Covering a helical face of an Eubacteriales HTH cro/C1-type protein

The surface covered here is a mostly helical face of the target, an HTH cro/C1-type domain-containing protein from Eubacteriales. It offers a greasy strip of valine, leucine, methionine and tryptophan, edged by arginines and a few acidic residues. Domains of this family typically bind DNA. The binder is a 73-residue minibinder that lays two helices against this face.

Target sequence: MMNLNEALRMLRHRAGLTQKQLADMLELDRSSYTYYETGKSTPTVPAFKRISDLYGVSMDTMMGESQESLVRAMDASHRMKVLEEGGPRVRRILLQAHGLEREEMRELVCAVRNLWESR

Starting binder sequence: SRRRGDYSAEELRELEKLMVKVAAIFRAGNDPGKFEENLELLREAFLEEFPDQPALFDRIEAALRAKHAAAQQ

A model of the two together, with the target as the first chain:
């Protein structure tokens, strides 16, 4: 039976992200994020929503007890596919995206070009 | 890498799909009230990188507008 800390670990591993990257996105030290994945603490609602938005998987699905439902949601998520396939630069942009400035939009397009050309 | 303007129709279709996928995910994580501003910034960045492809961006824009409208419902 799956619980929230296991869902968080599965999502992060599948997206190719480190615990430090999640901690930085949430403005936490790394140990605070690690506690979410061990079950020692529960994310605040704002932190949980940011995680849900990052992965494109609903909070209800992540809190559900069904690993199979989570896997189906991950397989259907466009954000998960971009995180998986996009490489480190695209992952960094998606982790930092908060209303991109003009320069960050240029970096996004360049990252897409690099991904497209490397396929 | 490839030179500007030498891409096949299939290659451009793949670029369109990638742009829509990445831009839609970025938009979903951003303030919906800034959709038009973000779209304009995306257009500028896209045409700077792909200056010969304004028609391709028109298709990307149409797809992003459709996704935005669906999210508003």
């Amino acid at each position: 039976m799956m619980n929230l800390n296991e869902a968080l670990r599965m999502l992060r591993h599948r997206a190719g992200l480190t615990q430090k990257q999640l901690a930085d996105m949430l403005e936490l030290d790394r140990s605070s994020y690690t506690y979410y994945e061990t079950g020692k603490s529960t994310p605040t609602v704002p932190a949980f929503k940011r995680i849900s938005d990052l992965y494109g998987v609903s909070m209800d699905t992540m809190m559900g007890e069904s690993q199979e439902s989570l896997v189906r949601a991950m397989d259907a998520s466009h954000r998960m596919k971009v995180l998986e396939e996009g490489g480190p630069r695209v992952r960094r942009i998606l982790l930092q995206a908060h209303g991109l400035e003009r320069e960050e939009m240029r970096e996004l397009v360049c990252a897409v070009r690099n991904l497209w050309e490397s396929r | 890498s490839r030179r500007r303007g030498d891409y096949s129709a299939e290659e451009l279709r793949e670029l369109e799909k990638l742009m829509v996928k990445v831009a839609a995910i970025f938009r979903a994580g951003n303030d919906p009230g800034k959709f038009e501003e973000n779209l304009e910034l995306l257009r500028e960045a896209f045409l700077e990188e792909f200056p010969d492809q304004p028609a391709l961006f028109d298709r990307i824009e149409a797809a992003l507008r459709a996704k935005h409208a669906a999210a508003q419902q």

In the starting model, the binder's first helix set Leu15 and Leu18 against target Trp116, Met19 and Val22 against Val112, Ile25 against Leu94 and Phe26 against Met105. Its second helix placed Leu41, Leu42 and Ala45 around Met105, while Glu44, Glu48 and Glu49 paired with target Arg102, Arg106 and Arg113. Tyr7 and Phe50, both in loops, closed the end near Trp116. Structures and binding changes alike are a computational model's predictions; nothing here was observed in an experiment. Each variant was built on the parent, meaning the best design so far, and its changes were kept only if predicted binding improved.

1. The first variant combined Leu15Arg and Phe26Tyr, both in the binder's first helix. Leu15 had rested against target Trp116, and Phe26 against target Met105. Carrying both changes, the binder was predicted to be impaired in binding relative to the parent, so the starting design remained the parent. The model gave no trustworthy placement for the new side chains. Both changes brought polarity to greasy contacts, which may have counted against the pair, but their shares could not be separated.

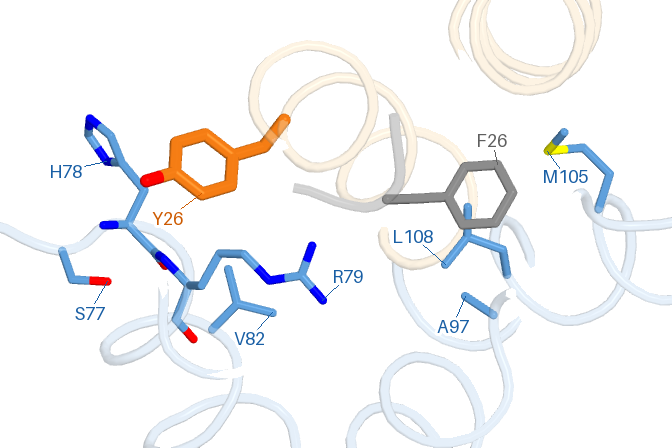
Close-up of Phe26Tyr laid onto the parent's pose, with the old side chain in gray, the new one in orange, and target Ser77, His78, Arg79, Val82, Ala97, Met105 and Leu108 in blue. Dashes in these pictures mark polar contacts in a single prediction; the text goes by what most predictions agree on, which may be fewer bonds.

2. The next variant made Phe26Tyr alone, again replacing the ring that lay against target Met105. With this change introduced, what the model showed was looser binding. No dependable pose came with it. The single change was therefore enough for a predicted loss, probably because tyrosine's hydroxyl put a polar group into a non-polar setting.

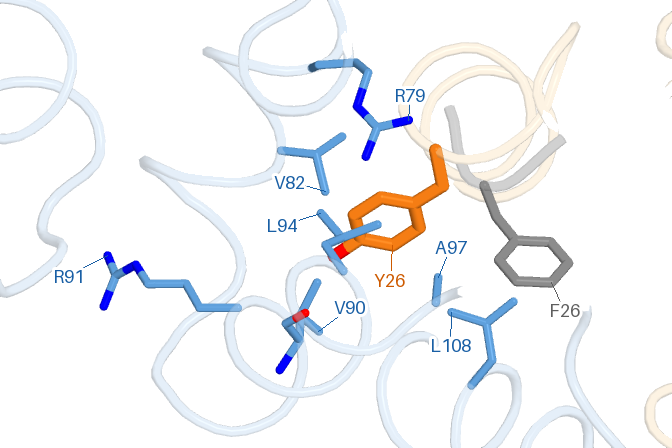
Close-up of Phe26Tyr laid onto the parent's pose, with target Arg79, Val82, Val90, Arg91, Leu94, Ala97 and Leu108.

3. Glu14Asp came next, in the first helix, where Glu14 made only marginal contact with target Trp116 and Arg119. The predicted outcome of Glu14Asp for engagement of the target was a loss. The new contacts could not be read with confidence. Aspartate keeps the charge but is shorter, so reduced reach is possible; contacts this slight do not really explain the result.

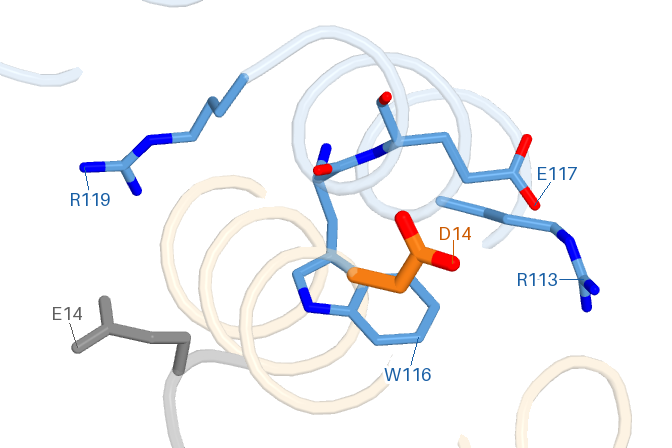
Close-up of Glu14Asp laid onto the parent's pose, with target Arg113, Trp116, Glu117 and Arg119.

4. Phe50His altered the loop after the second helix, where Phe50 had covered parts of target Arg113 and Trp116. Predicted binding to the target was examined for this variant, and the result was a loss relative to the parent. The histidine's position was not reliably modelled. A smaller, more polar ring was probably a poorer partner for the tryptophan.

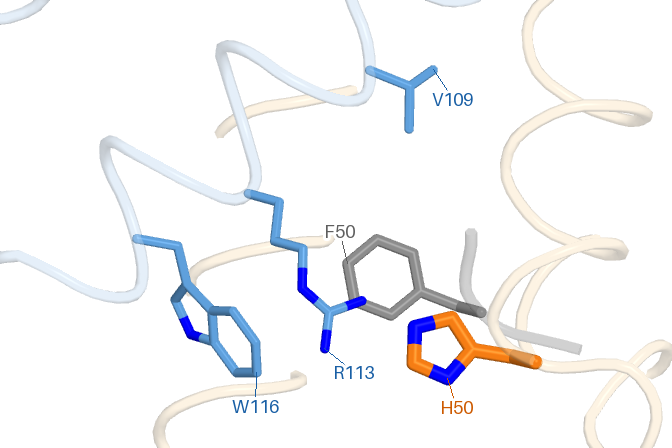
Close-up of Phe50His laid onto the parent's pose, with target Val109, Arg113 and Trp116.

5. Leu15Tyr and Ala45Met were made together. Leu15 lay against target Trp116, and Ala45, in the second helix, sat among target Met105, Arg106 and Val109. Under this variant, interaction with the target was predicted to be disfavoured. The model could not settle on a pose. Both new side chains are larger than the old, so crowding is a plausible cause, though neither change can be singled out.

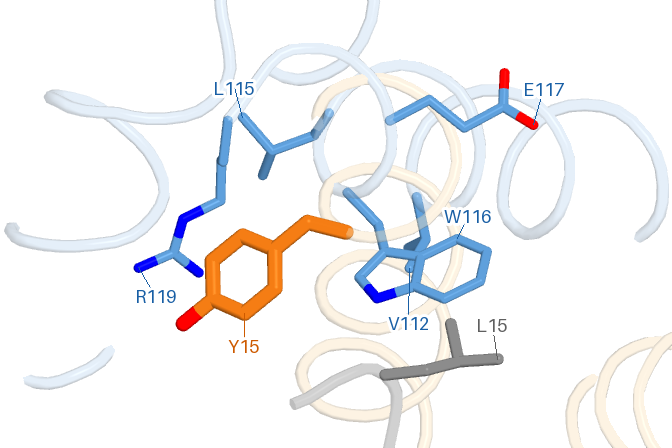
Close-up of Leu15Tyr laid onto the parent's pose, with target Val112, Leu115, Trp116, Glu117 and Arg119.

6. Asn38Phe and Ala45Asp both fell in the second helix. Asn38 only grazed target Leu100 and Met105, while Ala45 was in fuller contact with Met105, Arg106 and Val109. The binder with both changes was a weaker predicted hit than the parent. Its new contacts were left uncertain. Aspartate brought charge next to Met105 and Val109, which may have hurt, but the phenylalanine may have contributed too.

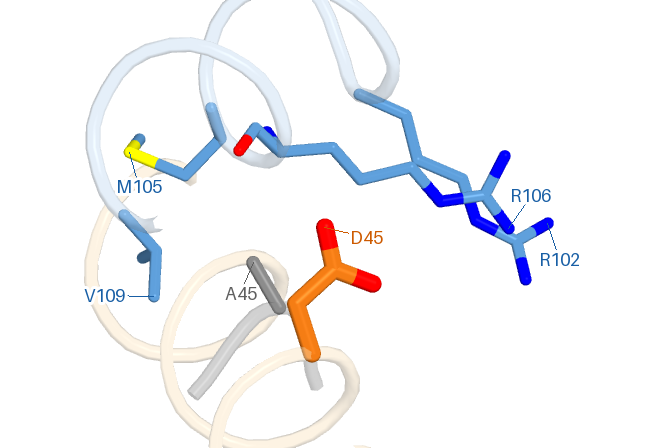
Close-up of Ala45Asp laid onto the parent's pose, with target Arg102, Met105, Arg106 and Val109.

7. Leu15Phe tested position 15 on its own, again where leucine met target Trp116. Carrying Leu15Phe, the binder was predicted to be impaired in binding relative to the parent. No firm placement of the phenylalanine emerged. Since the new side chain is also non-polar, its greater bulk is the likelier problem.

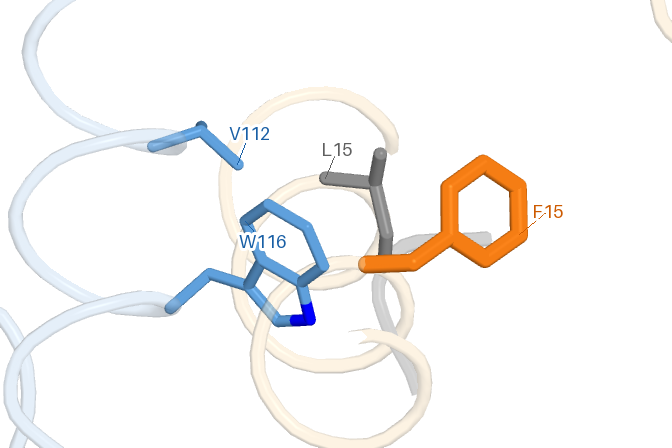
Close-up of Leu15Phe laid onto the parent's pose, with target Val112 and Trp116.

8. Phe26Glu was paired with Leu42Met. Phe26, in the first helix, and Leu42, in the second, both lay against target Met105. With the two introduced, the model again showed looser binding, and without a pose worth interpreting. A charged group in place of the phenylalanine probably suited Met105 badly, although the methionine's share is unknown.

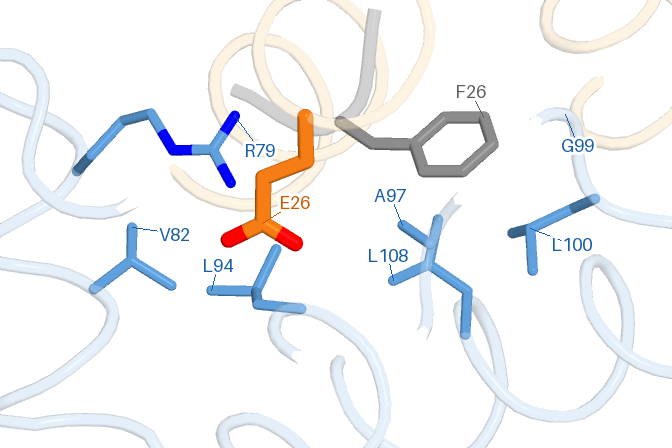
Close-up of Phe26Glu laid onto the parent's pose, with target Arg79, Val82, Leu94, Ala97, Gly99, Leu100 and Leu108.

9. Leu15Val and Ile25Glu were both first-helix changes. Leu15 touched target Trp116, and Ile25 touched target Leu94. The predicted outcome of the pair for engagement of the target was a loss. The model offered no secure view of the new contacts. Placing a charge beside Leu94 was probably unfavourable, and valine is smaller than leucine, but the two effects remain mixed.

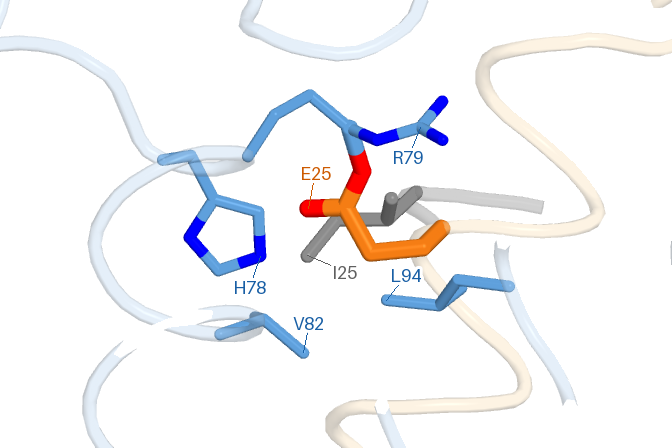
Close-up of Ile25Glu, with target His78, Arg79, Val82 and Leu94.

10. Val22Tyr and Phe26Gln replaced two non-polar residues of the first helix. Val22 had sat against target Leu108 and Val112, and Phe26 against target Met105. Predicted binding was examined for the double variant, and the result was a loss relative to the parent. Where the new side chains would lie stayed unclear. Added polarity in a greasy region is a reasonable explanation, without assigning blame to either change.

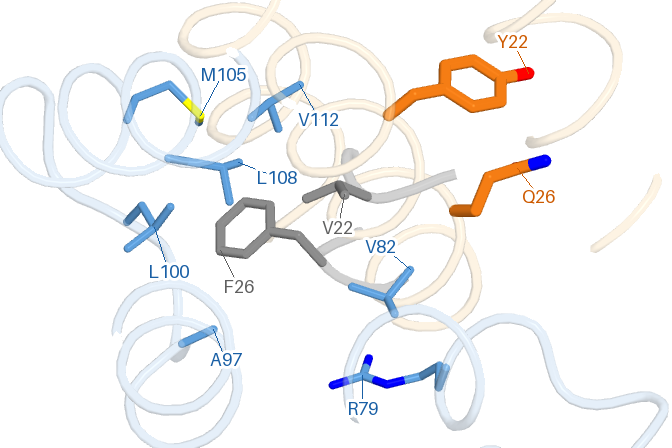
Close-up of Val22Tyr and Phe26Gln laid onto the parent's pose, with target Arg79, Val82, Ala97, Leu100, Met105, Leu108 and Val112.

11. Leu18Asn and Phe50Tyr both altered contacts with target Trp116; Phe50 also met target Arg113. Under this variant, interaction with the target was predicted to be disfavoured. The modelled pose was too uncertain to interpret. Both replacements are more polar than the originals, which may have weakened the non-polar contact, but the pair leaves their separate effects open.

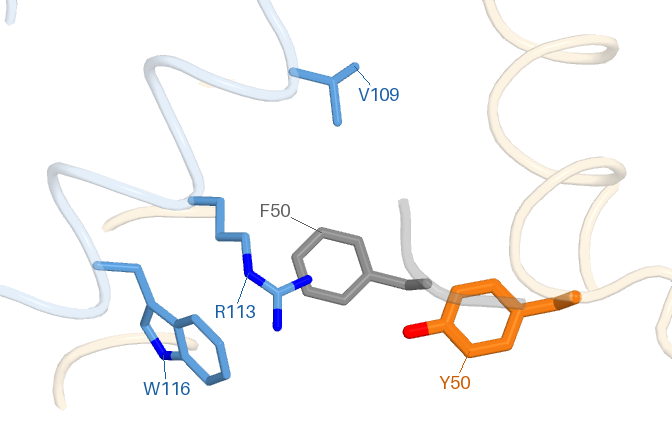
Close-up of Phe50Tyr laid onto the parent's pose, with target Val109, Arg113 and Trp116.

12. Glu49Phe changed a second-helix residue that made a salt bridge to target Arg113, a hydrogen bond to it through the binder's backbone, and contact with Val109. The binder with Glu49Phe was a weaker predicted hit than the parent. The phenylalanine could not be placed reliably. It carries no charge to pair with the arginine, which probably accounts for the loss.

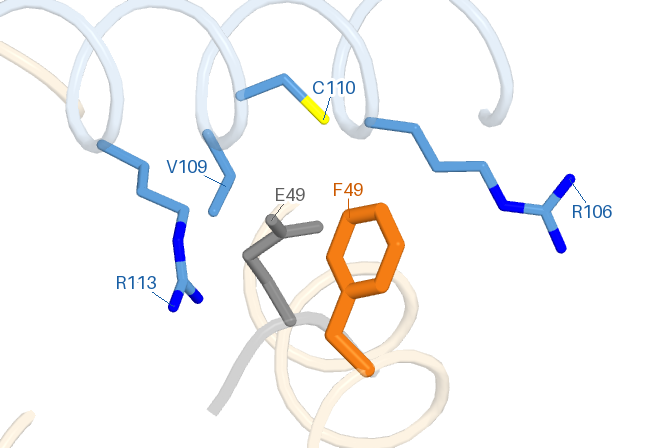
Close-up of Glu49Phe laid onto the parent's pose, with target Arg106, Val109, Cys110 and Arg113.

13. Glu44Ile, also in the second helix, replaced the partner of target Arg102 in a salt bridge. Carrying Glu44Ile, the binder was predicted to be impaired in binding relative to the parent. The model was not sure of the resulting pose. Isoleucine cannot form a salt bridge, so the lost charge pairing is the likely reason.

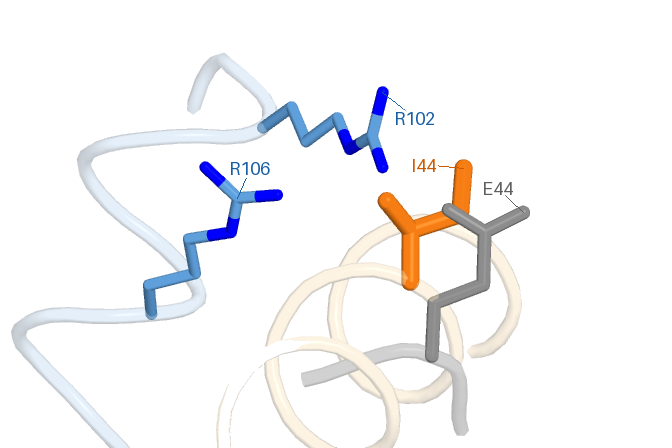
Close-up of Glu44Ile laid onto the parent's pose, with target Arg102 and Arg106.

14. Ile25Glu returned, this time with Ala45Trp. Ile25 lay against target Leu94, and Ala45 among target Met105, Arg106 and Val109. With both introduced, looser binding was what the model showed. Again, the new contacts were not dependable. A charge near Leu94 and a much larger side chain at position 45 could each have hurt, and this variant does not separate them.

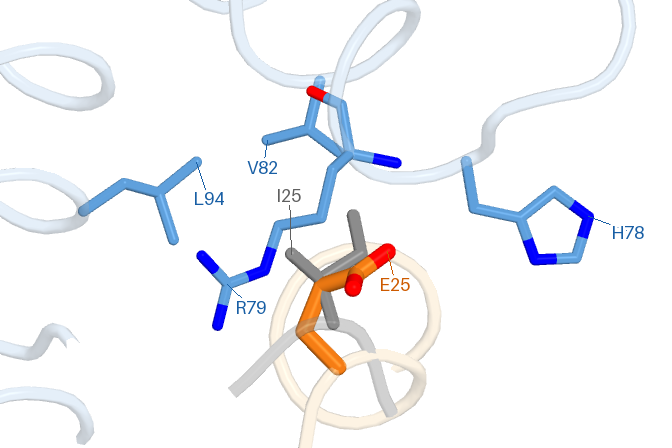
Close-up of Ile25Glu, with target His78, Arg79, Val82 and Leu94.

15. Glu11Gln changed the start of the first helix, where Glu11 made a hydrogen bond to target Trp116 through its backbone. The predicted outcome of Glu11Gln for engagement of the target was an improvement, a plain one, and the change was carried forward into a new parent. Gln11 kept the same backbone hydrogen bond. The one added contact was distant, with binder Glu48 now also lying against target Arg106. The contacts do not clearly explain the gain.

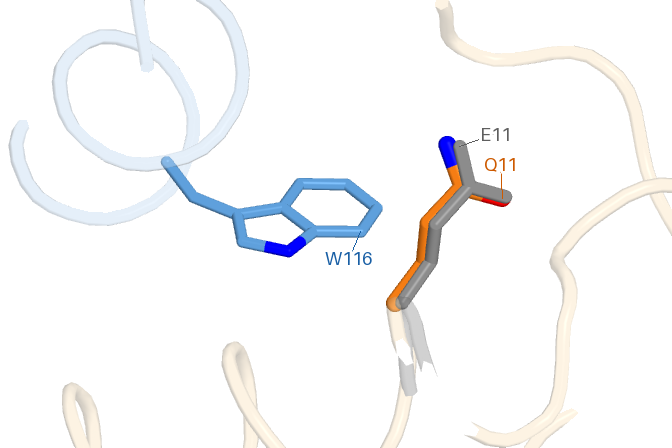
Close-up of Glu11Gln, with the old binder laid onto the new pose and target Trp116 shown.

16. On the parent with Gln11, Glu48Asp and Glu49Asp were made together. Glu48 formed a salt bridge with target Arg106; Glu49 formed one with Arg113, made a backbone hydrogen bond to it, and touched Val109 and Cys110. Predicted binding was examined for this variant, and the result was a large loss relative to the parent. No reliable pose was obtained. Because aspartate keeps the charge, its shorter reach is the likelier fault, though the two positions were not tested apart.

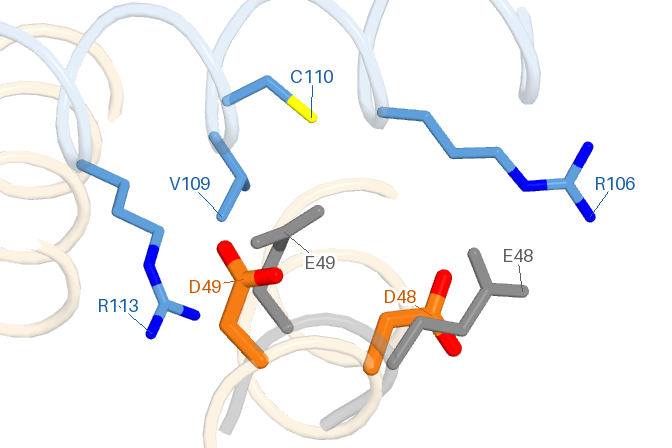
Close-up of Glu49Asp and Glu48Asp laid onto the parent's pose, with target Arg106, Val109, Cys110 and Arg113.

17. Glu14Gln and Leu18Phe were introduced together on the same parent. Glu14 made slight contact with target Trp116, while Leu18 lay against target His78, Val112, Leu115 and Trp116. Under this variant, interaction with the target was predicted to be strongly favoured, and both changes joined Gln11 in the new parent. Phe18 now met target Val82, Glu85, Gly86 and Val112, and Gln14 still only brushed Trp116 and Arg119. Nearby, binder Lys21 exchanged His78 for Lys81 and a salt bridge with Glu85, and Ala24 reached His78. Val22 lost its contact with Val112, and Glu48 lost its packing against Arg106. The larger aromatic side chain may have helped by filling more of the surface, but the gain belongs to the pair.

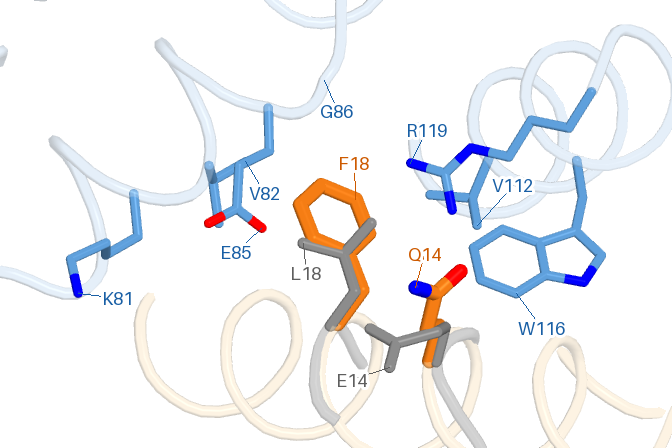
Close-up of Leu18Phe and Glu14Gln, with the old binder laid onto the new pose and target Lys81, Val82, Glu85, Gly86, Val112, Trp116 and Arg119 shown.

18. Tyr7Phe and Leu42Ile were made on the parent carrying Gln11, Gln14 and Phe18. Tyr7, in the loop before the first helix, lay against target Trp116, and Leu42 against target Met105. The binder with both changes was a much weaker predicted hit than the parent, which was therefore kept. The model gave no confident account of the new interface. Both replacements are chemically modest, and the contacts do not explain so large a drop.

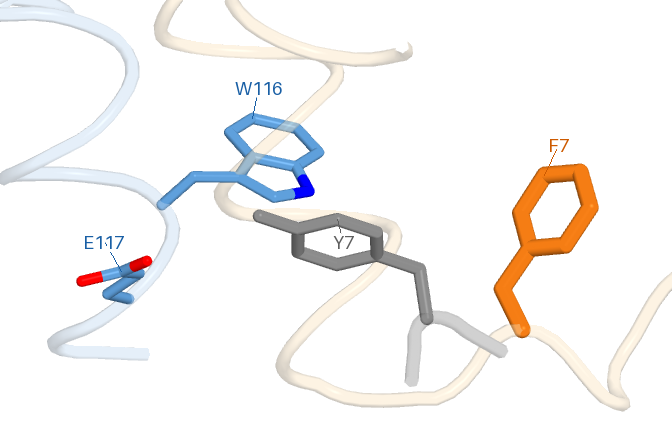
Close-up of Tyr7Phe laid onto the parent's pose, with target Trp116 and Glu117.

The best design overall was thus the one carrying Glu11Gln, Glu14Gln and Leu18Phe, with predicted binding far better than that of the starting design.

Final binder sequence: SRRRGDYSAEQLRQLEKFMVKVAAIFRAGNDPGKFEENLELLREAFLEEFPDQPALFDRIEAALRAKHAAAQQ

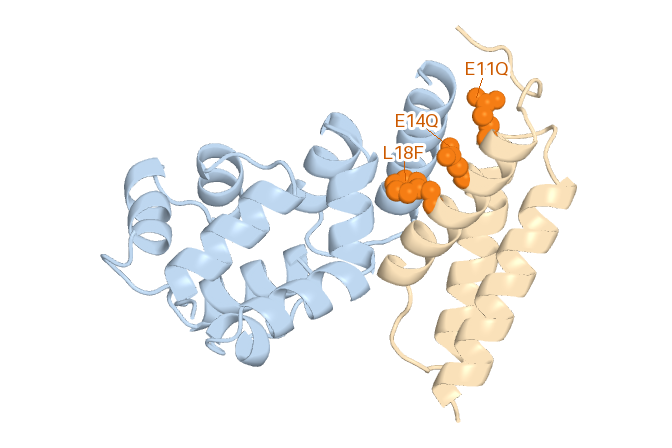
The whole final complex, with the target in pale blue, the binder in pale orange, and the side chains that differ from the start as orange spheres.

What this target wants from a binder, as far as the predictions show, is a non-polar first helix matched to its greasy strip and a second helix carrying glutamates for its arginines. Position 15 favors leucine against target Trp116: phenylalanine lost on its own, and arginine, tyrosine and valine appeared only in losing pairs. Position 26 favors phenylalanine near Met105, since even tyrosine alone was predicted to weaken binding. Position 18 appears to welcome phenylalanine over Val82 and Val112, though that gain came together with Glu14Gln.

On the second helix, the predictions favor glutamate at 44 and 49, facing Arg102 and Arg113; losing the charge at either was costly. At 48 and 49, shortening both to aspartate was worse still, so length seems to matter as well as charge. Phenylalanine at 50 is favored over histidine. Glutamine at 11 is also favored, for reasons the contacts leave open.

The changes to avoid are polar or charged groups within the greasy strip, and the loss of the acidic partners. Evidence is softer at 7, 22, 25, 42 and 45, where every change was tested in company: keeping tyrosine, valine, isoleucine, leucine and alanine there is the cautious choice, not a proven requirement.